# Mutating an antibody Fv against a Vibrio acyl-CoA synthetase

The target was a Vibrio protein annotated as an acyl-CoA synthetase, possibly a single domain of it.

Target sequence: MKKLALLTASIIMTSSAFASNITLTEQKNVDLGTFQSKEQALDAGFNLSESLQNMSSSELRAKLGLFTYTNVHDVNIDDSNVVIEEVAYARDDIQYRAILNVDYHFDAMRSND

The binder was an antibody Fv with this starting sequence: VH: QVQLQESGAELVRPGASVKLSCKASGYTITEYIMNWVKQRPGQGLEWIGNIYPADGDTNYNQKFKDKATLTVDKSSNTAYIQLSSPTSEDSAVYYCTRDGILIDYWGQGTTLTVSA VL: DIQLTQSPALMSASPGEKVTMTCSASSSVKSIYWYQQKPRSSPKPWIYLARILASGVPARFSGSGSGTSYSLTISSMEAEDAATYYCQQHYTKPRTFGGGTKLELK

Here is the predicted structure of the unmutated complex.
Amino acid sequence: MKKLALLTASIIMTSSAFASNITLTEQKNVDLGTFQSKEQALDAGFNLSESLQNMSSSELRAKLGLFTYTNVHDVNIDDSNVVIEEVAYARDDIQYRAILNVDYHFDAMRSND
Amino acid sequence: QVQLQESGAELVRPGASVKLSCKASGYTITEYIMNWVKQRPGQGLEWIGNIYPADGDTNYNQKFKDKATLTVDKSSNTAYIQLSSPTSEDSAVYYCTRDGILIDYWGQGTTLTVSA
Amino acid sequence: DIQLTQSPALMSASPGEKVTMTCSASSSVKSIYWYQQKPRSSPKPWIYLARILASGVPARFSGSGSGTSYSLTISSMEAEDAATYYCQQHYTKPRTFGGGTKLELK
């Protein structure tokens, strides 16, 4: 099989006959929406962070949407932070947008190119 | 906009297998888990199971494992639940729901009636 | 299976009253989700992860709790709040729902 050959003829087999496990590190930015106070926005962000820290690897795979990879396992949260943005709808109407940035890693299989 | 459009109401005879559909729009169905939920009048809500659409892995509530089969057709962006050997106890509204970190989306529900 | 017990099963409140309903788990769960359902409609996500209001949910709603004990509170009842509220846990399989609390307008 040529890798491309595939292509020519294409492709081959296999390829994944020799799937290998790799460790991937990714980040996700979770927009929690806007809140009437900064404290509510911070609470939402830190409550989500705490909840993610307490999830199993299987739950994290589902919640982080890791379905573009095969055989995902050992999903771990490495770090997170809450970002608050002020959103002004008028000079006297300011709301607070919370974003949770989550760093995580996991093992997965991918086929050779 | 994310939407889950379920198939229309079904009336079936006992024992006649039935397959209900849930078509996703506004996202690619392989991106998130799809769950199925049963609601009988006065009985509340029961989780039937879910499917991981990218690889087809399923998890079933033990109560439904011999009743329900969950599948996905990626090319039509549609999830399915098949109910084998339906009885009157399977008469219910069936919802599909998509998991997310913050927002679950729910279909409008499909009413299944199994005639006596 | 983790059982979720909602109390009360049925309650009424007049406009302006504070409403509190509870969801108790048979063993510790990490968090719960609340849904609102009106007749002839699908359940709507209402409060997720015990405390975070879903988009569009009025600020008079709040959620609290941890472990085995959770609550949903409406600070001031309004007519549109009359509905059935369900809690759900995602911590263990099978995922389970509470039996619901039906809230009626007095």
């Amino acid at each position: 099989m040529k890798k491309l050959a595939l292509l020519t003829a294409s492709i081959i087999m296999t390829s994944s006959a020799f799937a290998s496990n790799i460790t991937l590190t990714e980040q996700k930015n979770v927009d929690l929406g806007t809140f009437q106070s900064k404290e509510q926005a911070l609470d939402a962000g830190f409550n989500l962070s705490e909840s993610l820290q307490n999830m199993s690897s299987s739950e994290l795979r589902a919640k982080l949407g890791l379905f573009t990879y095969t055989n995902v396992h050992d999903v771990n949260i490495d770090d997170s932070n809450v970002v608050i943005e002020e959103v002004a709808y008028a000079r006297d109407d300011i709301q607070y947008r919370a974003i949770l940035n989550v760093d995580y890693h996991f093992d997965a299989m991918r086929s050779n190119d | 906009q994310v939407q889950l459009q379920e198939s229309g109401a079904e009336l079936v005879r006992p024992g006649a297998s039935v397959k209900l559909s849930c078509k996703a729009s506004g996202y690619t169905i392989t991106e998130y888990i799809m769950n199925w939920v049963k609601q009988r009048p006065g009985q509340g809500l029961e989780w039937i199971g879910n499917i991981y659409p990218a690889d087809g892995d399923t998890n079933y509530n033990q109560k439904f494992k011999d009743k329900a089969t969950l599948t996905v057709d990626k090319s039509s962006n549609t999830a399915y639940i098949q109910l084998s050997s339906p009885t009157s106890e399977d008469s219910a509204v069936y919802y599909c729901t998509r998991d997310g970190i913050l927002i679950d989306y729910w279909g409008q529900g499909t009413t299944l009636t199994v005639s006596a | 299976d983790i059982q979720l017990t909602q109390s009360p099963a049925l309650m009424s409140a007049s406009p302006g009253e504070k409403v509190t309903m509870t969801c108790s788990a048979s063993s510790s769960v990490k968090s719960i989700y609340w849904y609102q359902q009106k007749p002839r409609s699908s359940p709507k996500p209402w409060i997720y992860l015990a405390r975070i209001l879903a988009s569009g949910v009025p600020a008079r709603f709040s959620g609290s709790g941890s472990g085995t004990s959770y609550s949903l509170t409406i600070s001031s009842m309004e007519a549109e709040d009359a509905a059935t509220y369900y809690c759900q846990q995602h911590y263990t399989k099978p995922r389970t729902f509470g039996g619901g609390t039906k809230l009626e307008l007095k």

The site lay mostly on helices between Q40 and K63, bordered by strand residues K28 to F35 and by F67 in a loop. Numbering is sequential along each chain. Binder residues are marked heavy or light, and unmarked residues belong to the target. Every structure here was modelled, and every binding effect was predicted rather than measured.

## Light R51S

Light R51, in CDR-L2, had no assignable contacts, because the starting Fv could not be placed reliably on the target. The interaction made by the serine variant was predicted to keep about the same strength. Its placement was also uncertain, and the starting Fv remained the working design.

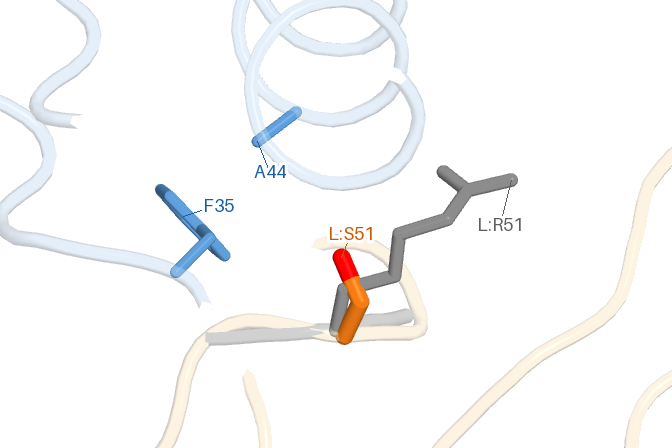
Light R51S near F35 and A44, with the old side chain gray, the new one orange and target residues blue. Throughout, dashed lines are the polar contacts of just the one model drawn; only those that persist from model to model count as bonds in the text.

## Light H90K

Light H90, in CDR-L3, likewise had no defined partners. With lysine engineered in, the Fv was expected to be a tighter partner, and this candidate became the working design. The complex now had a credible arrangement, yet light K90 made no consistent contact with the target. The benefit may have been indirect, perhaps through the shape of the loop.

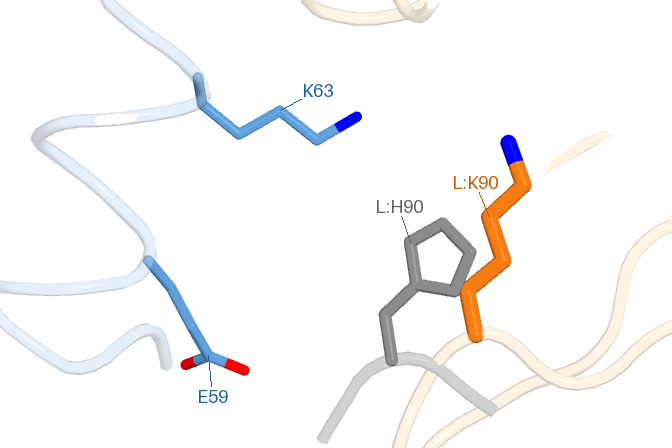
Light H90K, shown with target E59 and K63.

## Heavy A54L and light R51Y

Heavy A54, in CDR-H2, rested against F67, while light R51 only grazed N47. According to the prediction, the double mutant bound far better than the working design, and both mutations were carried forward.

Heavy L54 reached R61 as well as F67. Light Y51 lay against F35, Q40, D43 and A44 and hydrogen-bonded to D43. Leucine offers more nonpolar surface than alanine, and tyrosine combines a broad ring with a hydroxyl, so either could have helped; neither was tested alone.

The Fv also shifted. Heavy E31 met F67, heavy I33 met E59, and heavy Y52 exchanged F67 for A62. The salt bridge from heavy D55 to R61 was lost, as was a backbone hydrogen bond between heavy I101 and K63.

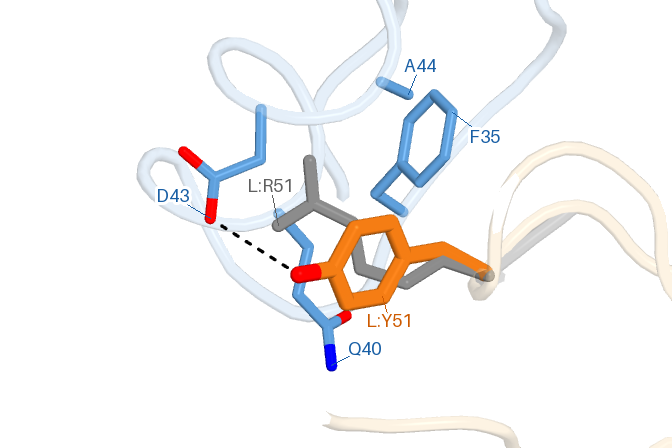
Light R51Y, shown with target F35, Q40, D43 and A44.

## Heavy Y52R and light S31I

Heavy Y52 leaned on R61 and A62, and light S31, in CDR-L1, brushed N47. With both mutations in place, predicted binding fell sharply, and no dependable arrangement remained. An arginine beside R61 may have been repelled, but its effect could not be separated from that of the light-chain isoleucine.

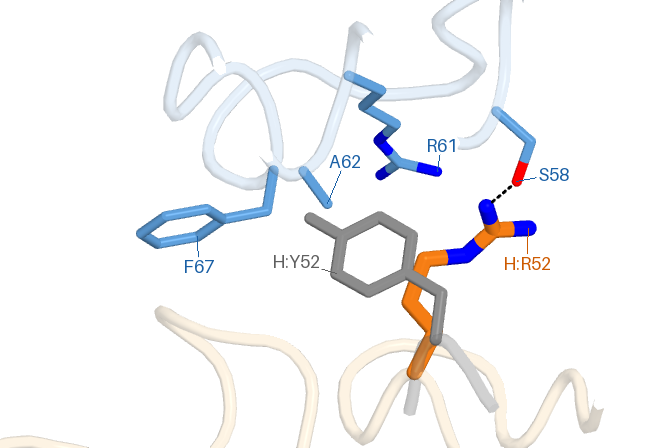
Heavy Y52R, shown with target S58, R61, A62 and F67.

## Heavy I101E

Heavy I101, in CDR-H3, nestled against K28, V30 and L52. Set against the glutamate variant, the working design was predicted to be much the better binder. The variant had no settled position. Although K28 offered an opposite charge, burying a carboxylate beside valine and leucine probably cost more than a salt bridge could repay.

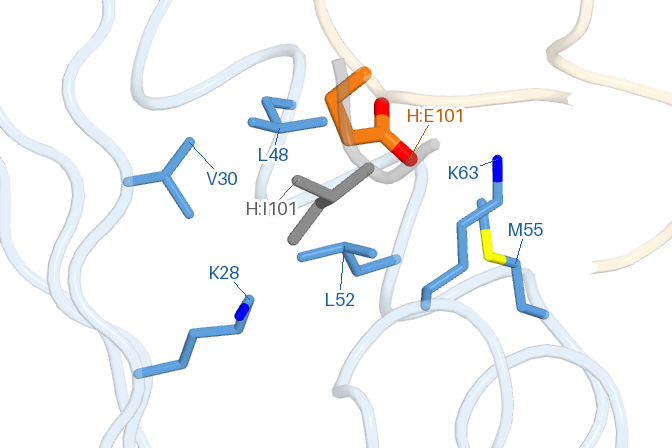
Heavy I101E, shown with target K28, V30, L52 and their neighbours.

## Heavy D99E

Heavy D99, in CDR-H3, lay against K63 and formed a salt bridge with it. After mutation to glutamate, the modelled Fv held the target more tightly, and it became the working design.

Heavy E99 kept the same interactions. Elsewhere, heavy I33 and heavy I101 gained contact with K63, and heavy N50 hydrogen-bonded to E59. The extra methylene plausibly preserved the charge pair while letting nearby residues settle closer.

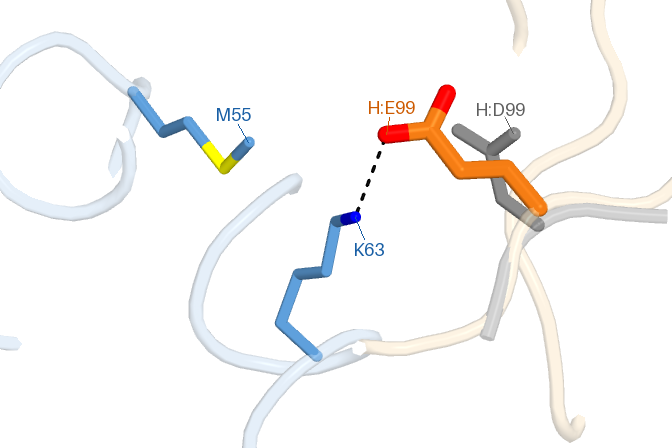
Heavy D99E, shown with target M55 and K63.

## Light Y91K

Light Y91, in CDR-L3, touched E50 and N54 and shared a backbone hydrogen bond with N54. The lysine variant's computed interaction lost much of its strength, and its binding geometry was unresolved. The ring's broad surface seemed to matter more than a possible charge pair with E50.

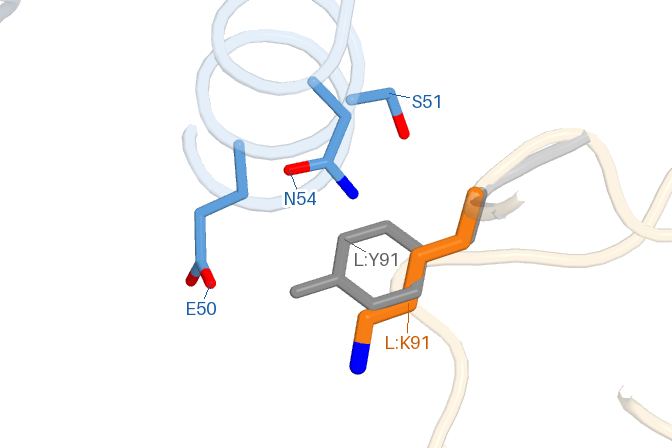
Light Y91K, shown with target E50, S51 and N54.

## Heavy I101E in the heavy E99 background

In the working design, heavy I101 now contacted K28, V30 and K63. With glutamate there, the Fv was predicted to be a far looser partner and could not be positioned with confidence. Even the neighbouring lysines apparently could not compensate for the loss of a hydrophobic side chain.

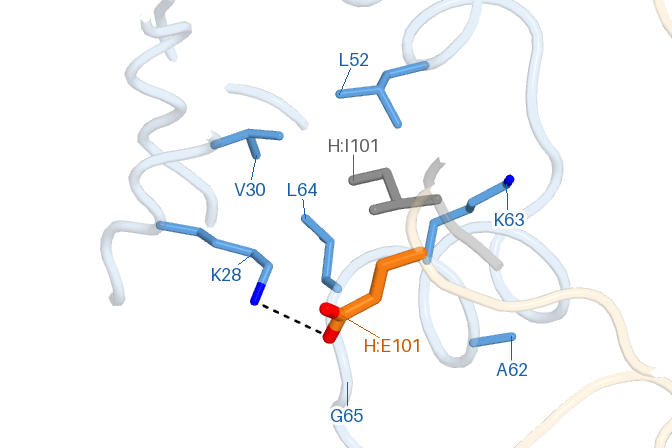
Heavy I101E, shown with target K28, V30, L52 and A62 to G65.

## Heavy I101E and light K30G

This candidate paired the heavy I101 mutation with removal of the light K30 side chain. That CDR-L1 lysine lay along N47 and E50, with a backbone hydrogen bond to the former and a salt bridge to the latter. According to the prediction, the variant bound far worse than the working design. No clear binding mode emerged, as with heavy I101E alone, so the glycine's share was unknown.

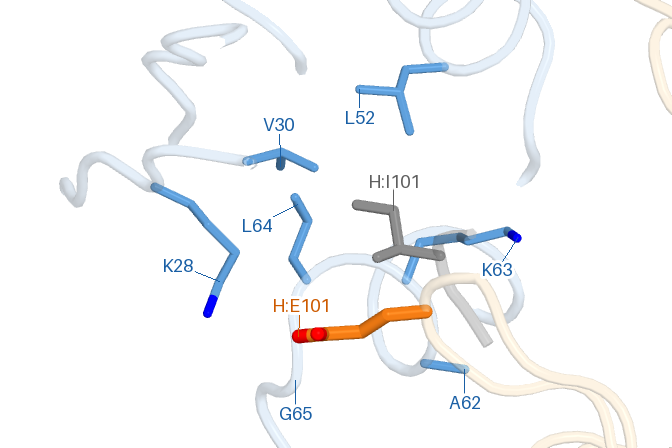
Heavy I101E, shown with target residues including K28, V30 and K63.

## Heavy I101E and light Y91K

These mutations replaced the isoleucine beside V30 and the tyrosine beside E50 and N54. With both in place, computed binding dropped steeply, and the Fv's placement was uncertain. Each had been harmful alone, and their opposite charges evidently offered no rescue.

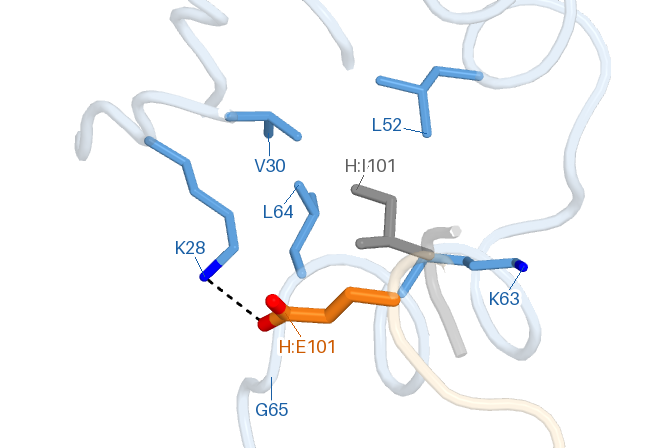
Heavy I101E, shown with target K28, V30, L52 and K63 to G65.

## Heavy Y32F

Heavy Y32, in CDR-H1, had no persistent contact with the target, and phenylalanine removed only its hydroxyl. The working design was predicted to remain the better binder by a wide margin. Heavy F32 made no lasting contact either, so the contacts did not explain the loss. The hydroxyl may have supported the antibody's own loops.

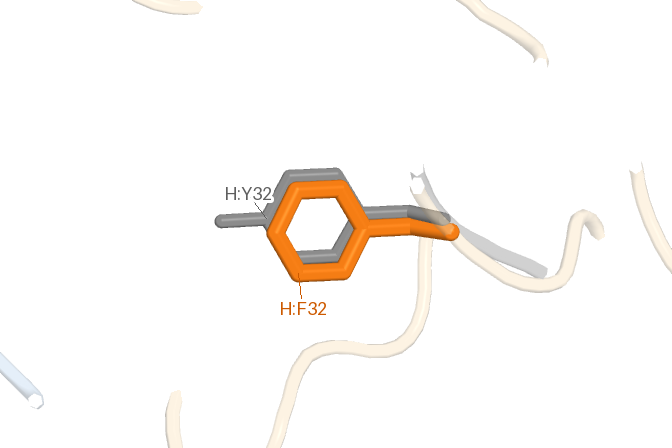
Heavy Y32F, with no target residue close enough to be drawn.

## Heavy E99Q

Heavy E99 formed the salt bridge to K63. After mutation to glutamine, the Fv was expected to hold the target far more loosely, and it lacked a reliable orientation. Glutamine is about the size of glutamate but neutral. Since aspartate had also supported the bridge, charge appeared to be the main requirement and length a refinement.

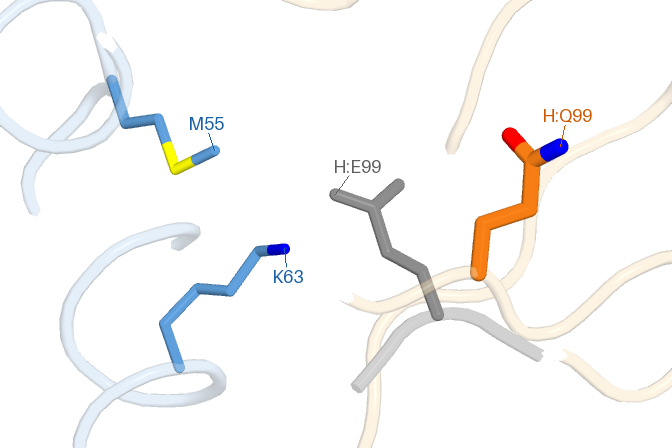
Heavy E99Q, shown with target M55 and K63.

## Heavy L54I

Heavy L54 sat against R61 and F67. The isoleucine variant's interaction lost considerable strength in the prediction. Heavy I54 retained only F67, and the Fv shifted. Heavy I33 lost E59 and K63, and heavy N50 lost its bond to E59. New contacts, including a salt bridge from heavy D55 to R61, did not compensate. Branching closer to the backbone probably spoiled the fit.

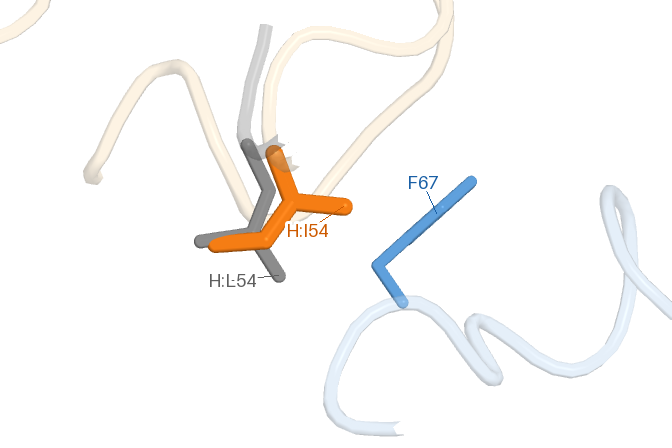
Heavy L54I, shown with target F67.

## Heavy I101E and light S31A

Heavy I101 touched K28, V30 and K63, whereas light S31 only skimmed N47. With glutamate and alanine in their respective places, the Fv was computed to be a much looser partner, without a well-defined position. The glutamate was enough to account for this, leaving the alanine's effect undetermined.

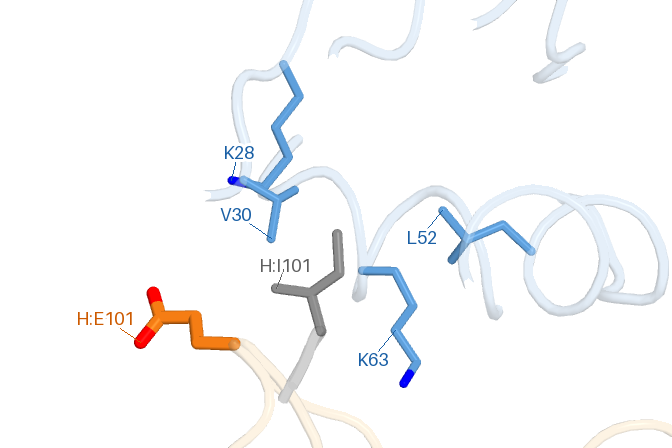
Heavy I101E, shown with target K28, V30, L52 and K63.

## Light K30G and light T92Q

Light K30 engaged N47 and E50, and light T92, in CDR-L3, made a glancing contact with N54. According to the prediction, this candidate bound worse than the working design. Light G30 kept the backbone hydrogen bond to N47, and light S31 settled against that residue, but the E50 salt bridge disappeared. Light Q92 found no regular partner. The lost bridge was a plausible cause, though neither mutation was isolated.

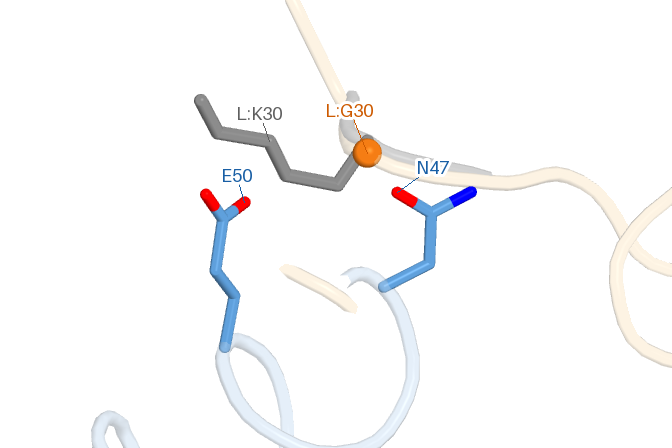
Light K30G, shown with target N47 and E50.

## Heavy G100R

Heavy G100, in CDR-H3, made a backbone hydrogen bond to K63. With arginine in place, predicted binding fell greatly, and the model gave no trustworthy complex. So close a backbone approach may have left no room for a large side chain, particularly a positive one beside lysine.

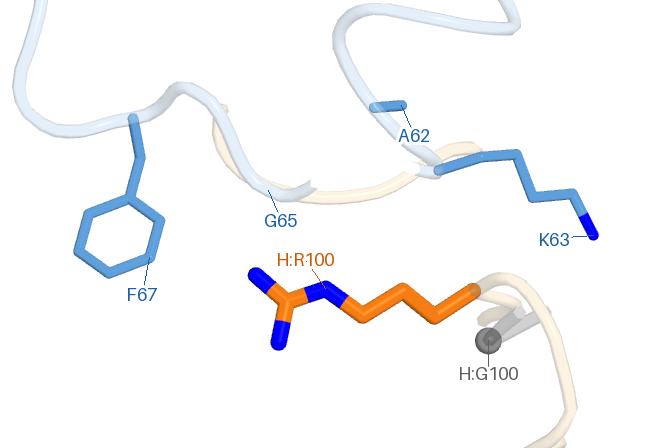
Heavy G100R, shown with target A62, K63, G65 and F67.

## Light Y51K

Light Y51 lay against F35, Q40 and D43 and hydrogen-bonded to D43. The working design was expected to far outperform the lysine variant. The Fv adopted a different orientation, in which light K51 merely grazed N47, as arginine had earlier. This patch seemed to prefer an aromatic ring to a flexible cation, despite the charge on D43.

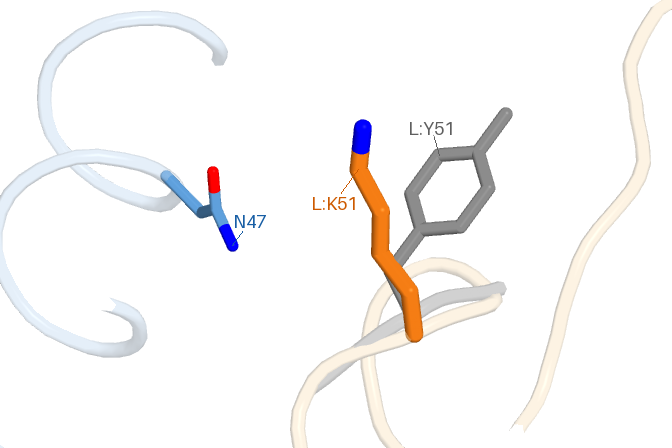
Light Y51K, shown with target N47.

## Heavy Y52W

Heavy Y52 contacted R61 and A62. After mutation to tryptophan, the modelled Fv held the target much more loosely than the working design did. Heavy W52 added F67 to those contacts, and heavy D55 and heavy D57 formed salt bridges with R61. However, the Fv shifted and lost the same heavy I33 and heavy N50 contacts as with heavy L54I. The larger ring probably gained local contact at the expense of the wider fit.

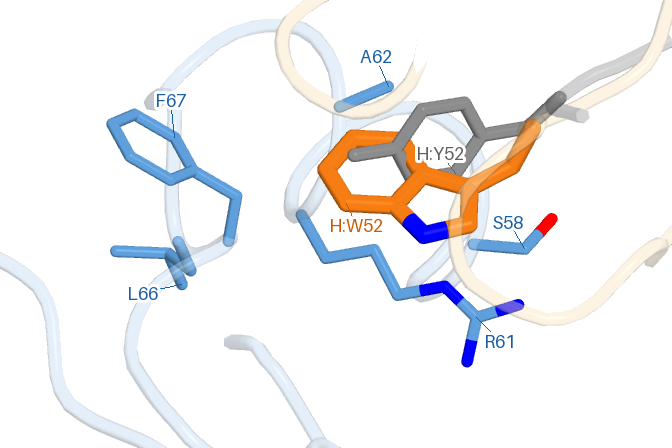
Heavy Y52W, shown with target S58, R61, A62, L66 and F67.

## The design with heavy A54L, heavy D99E, light R51Y and light H90K

The best design carried these four mutations. It had a confidently modelled interface and was predicted to bind far better than the starting Fv.

Final sequence: VH: QVQLQESGAELVRPGASVKLSCKASGYTITEYIMNWVKQRPGQGLEWIGNIYPLDGDTNYNQKFKDKATLTVDKSSNTAYIQLSSPTSEDSAVYYCTREGILIDYWGQGTTLTVSA VL: DIQLTQSPALMSASPGEKVTMTCSASSSVKSIYWYQQKPRSSPKPWIYLAYILASGVPARFSGSGSGTSYSLTISSMEAEDAATYYCQQKYTKPRTFGGGTKLELK

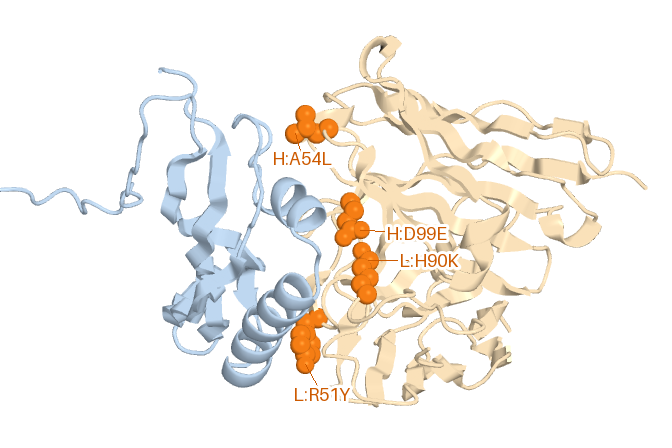
The whole final complex, with the target pale blue, the binder pale orange and the mutated side chains as orange spheres.

On the heavy chain, the predictions favored an acid at position 99 to pair with K63, preferably glutamate, followed by glycine at 100 and a hydrophobic residue at 101 facing V30. Tyrosine at heavy 52 and leucine at heavy 54 suited the surface formed by R61, A62 and F67. On the light chain, they favored tyrosines at 51 and 91, lysine at 90 despite its lack of steady contact, and, less certainly, lysine at 30 opposite E50.

The predictions disfavored replacing hydrophobic or aromatic contacts with charges, even near an opposite charge, and reshaping CDR-H2 in ways that drew heavy I33 and heavy N50 away from E59. Even conservative mutations, such as heavy L54I, heavy E99Q and heavy Y32F, carried large predicted costs.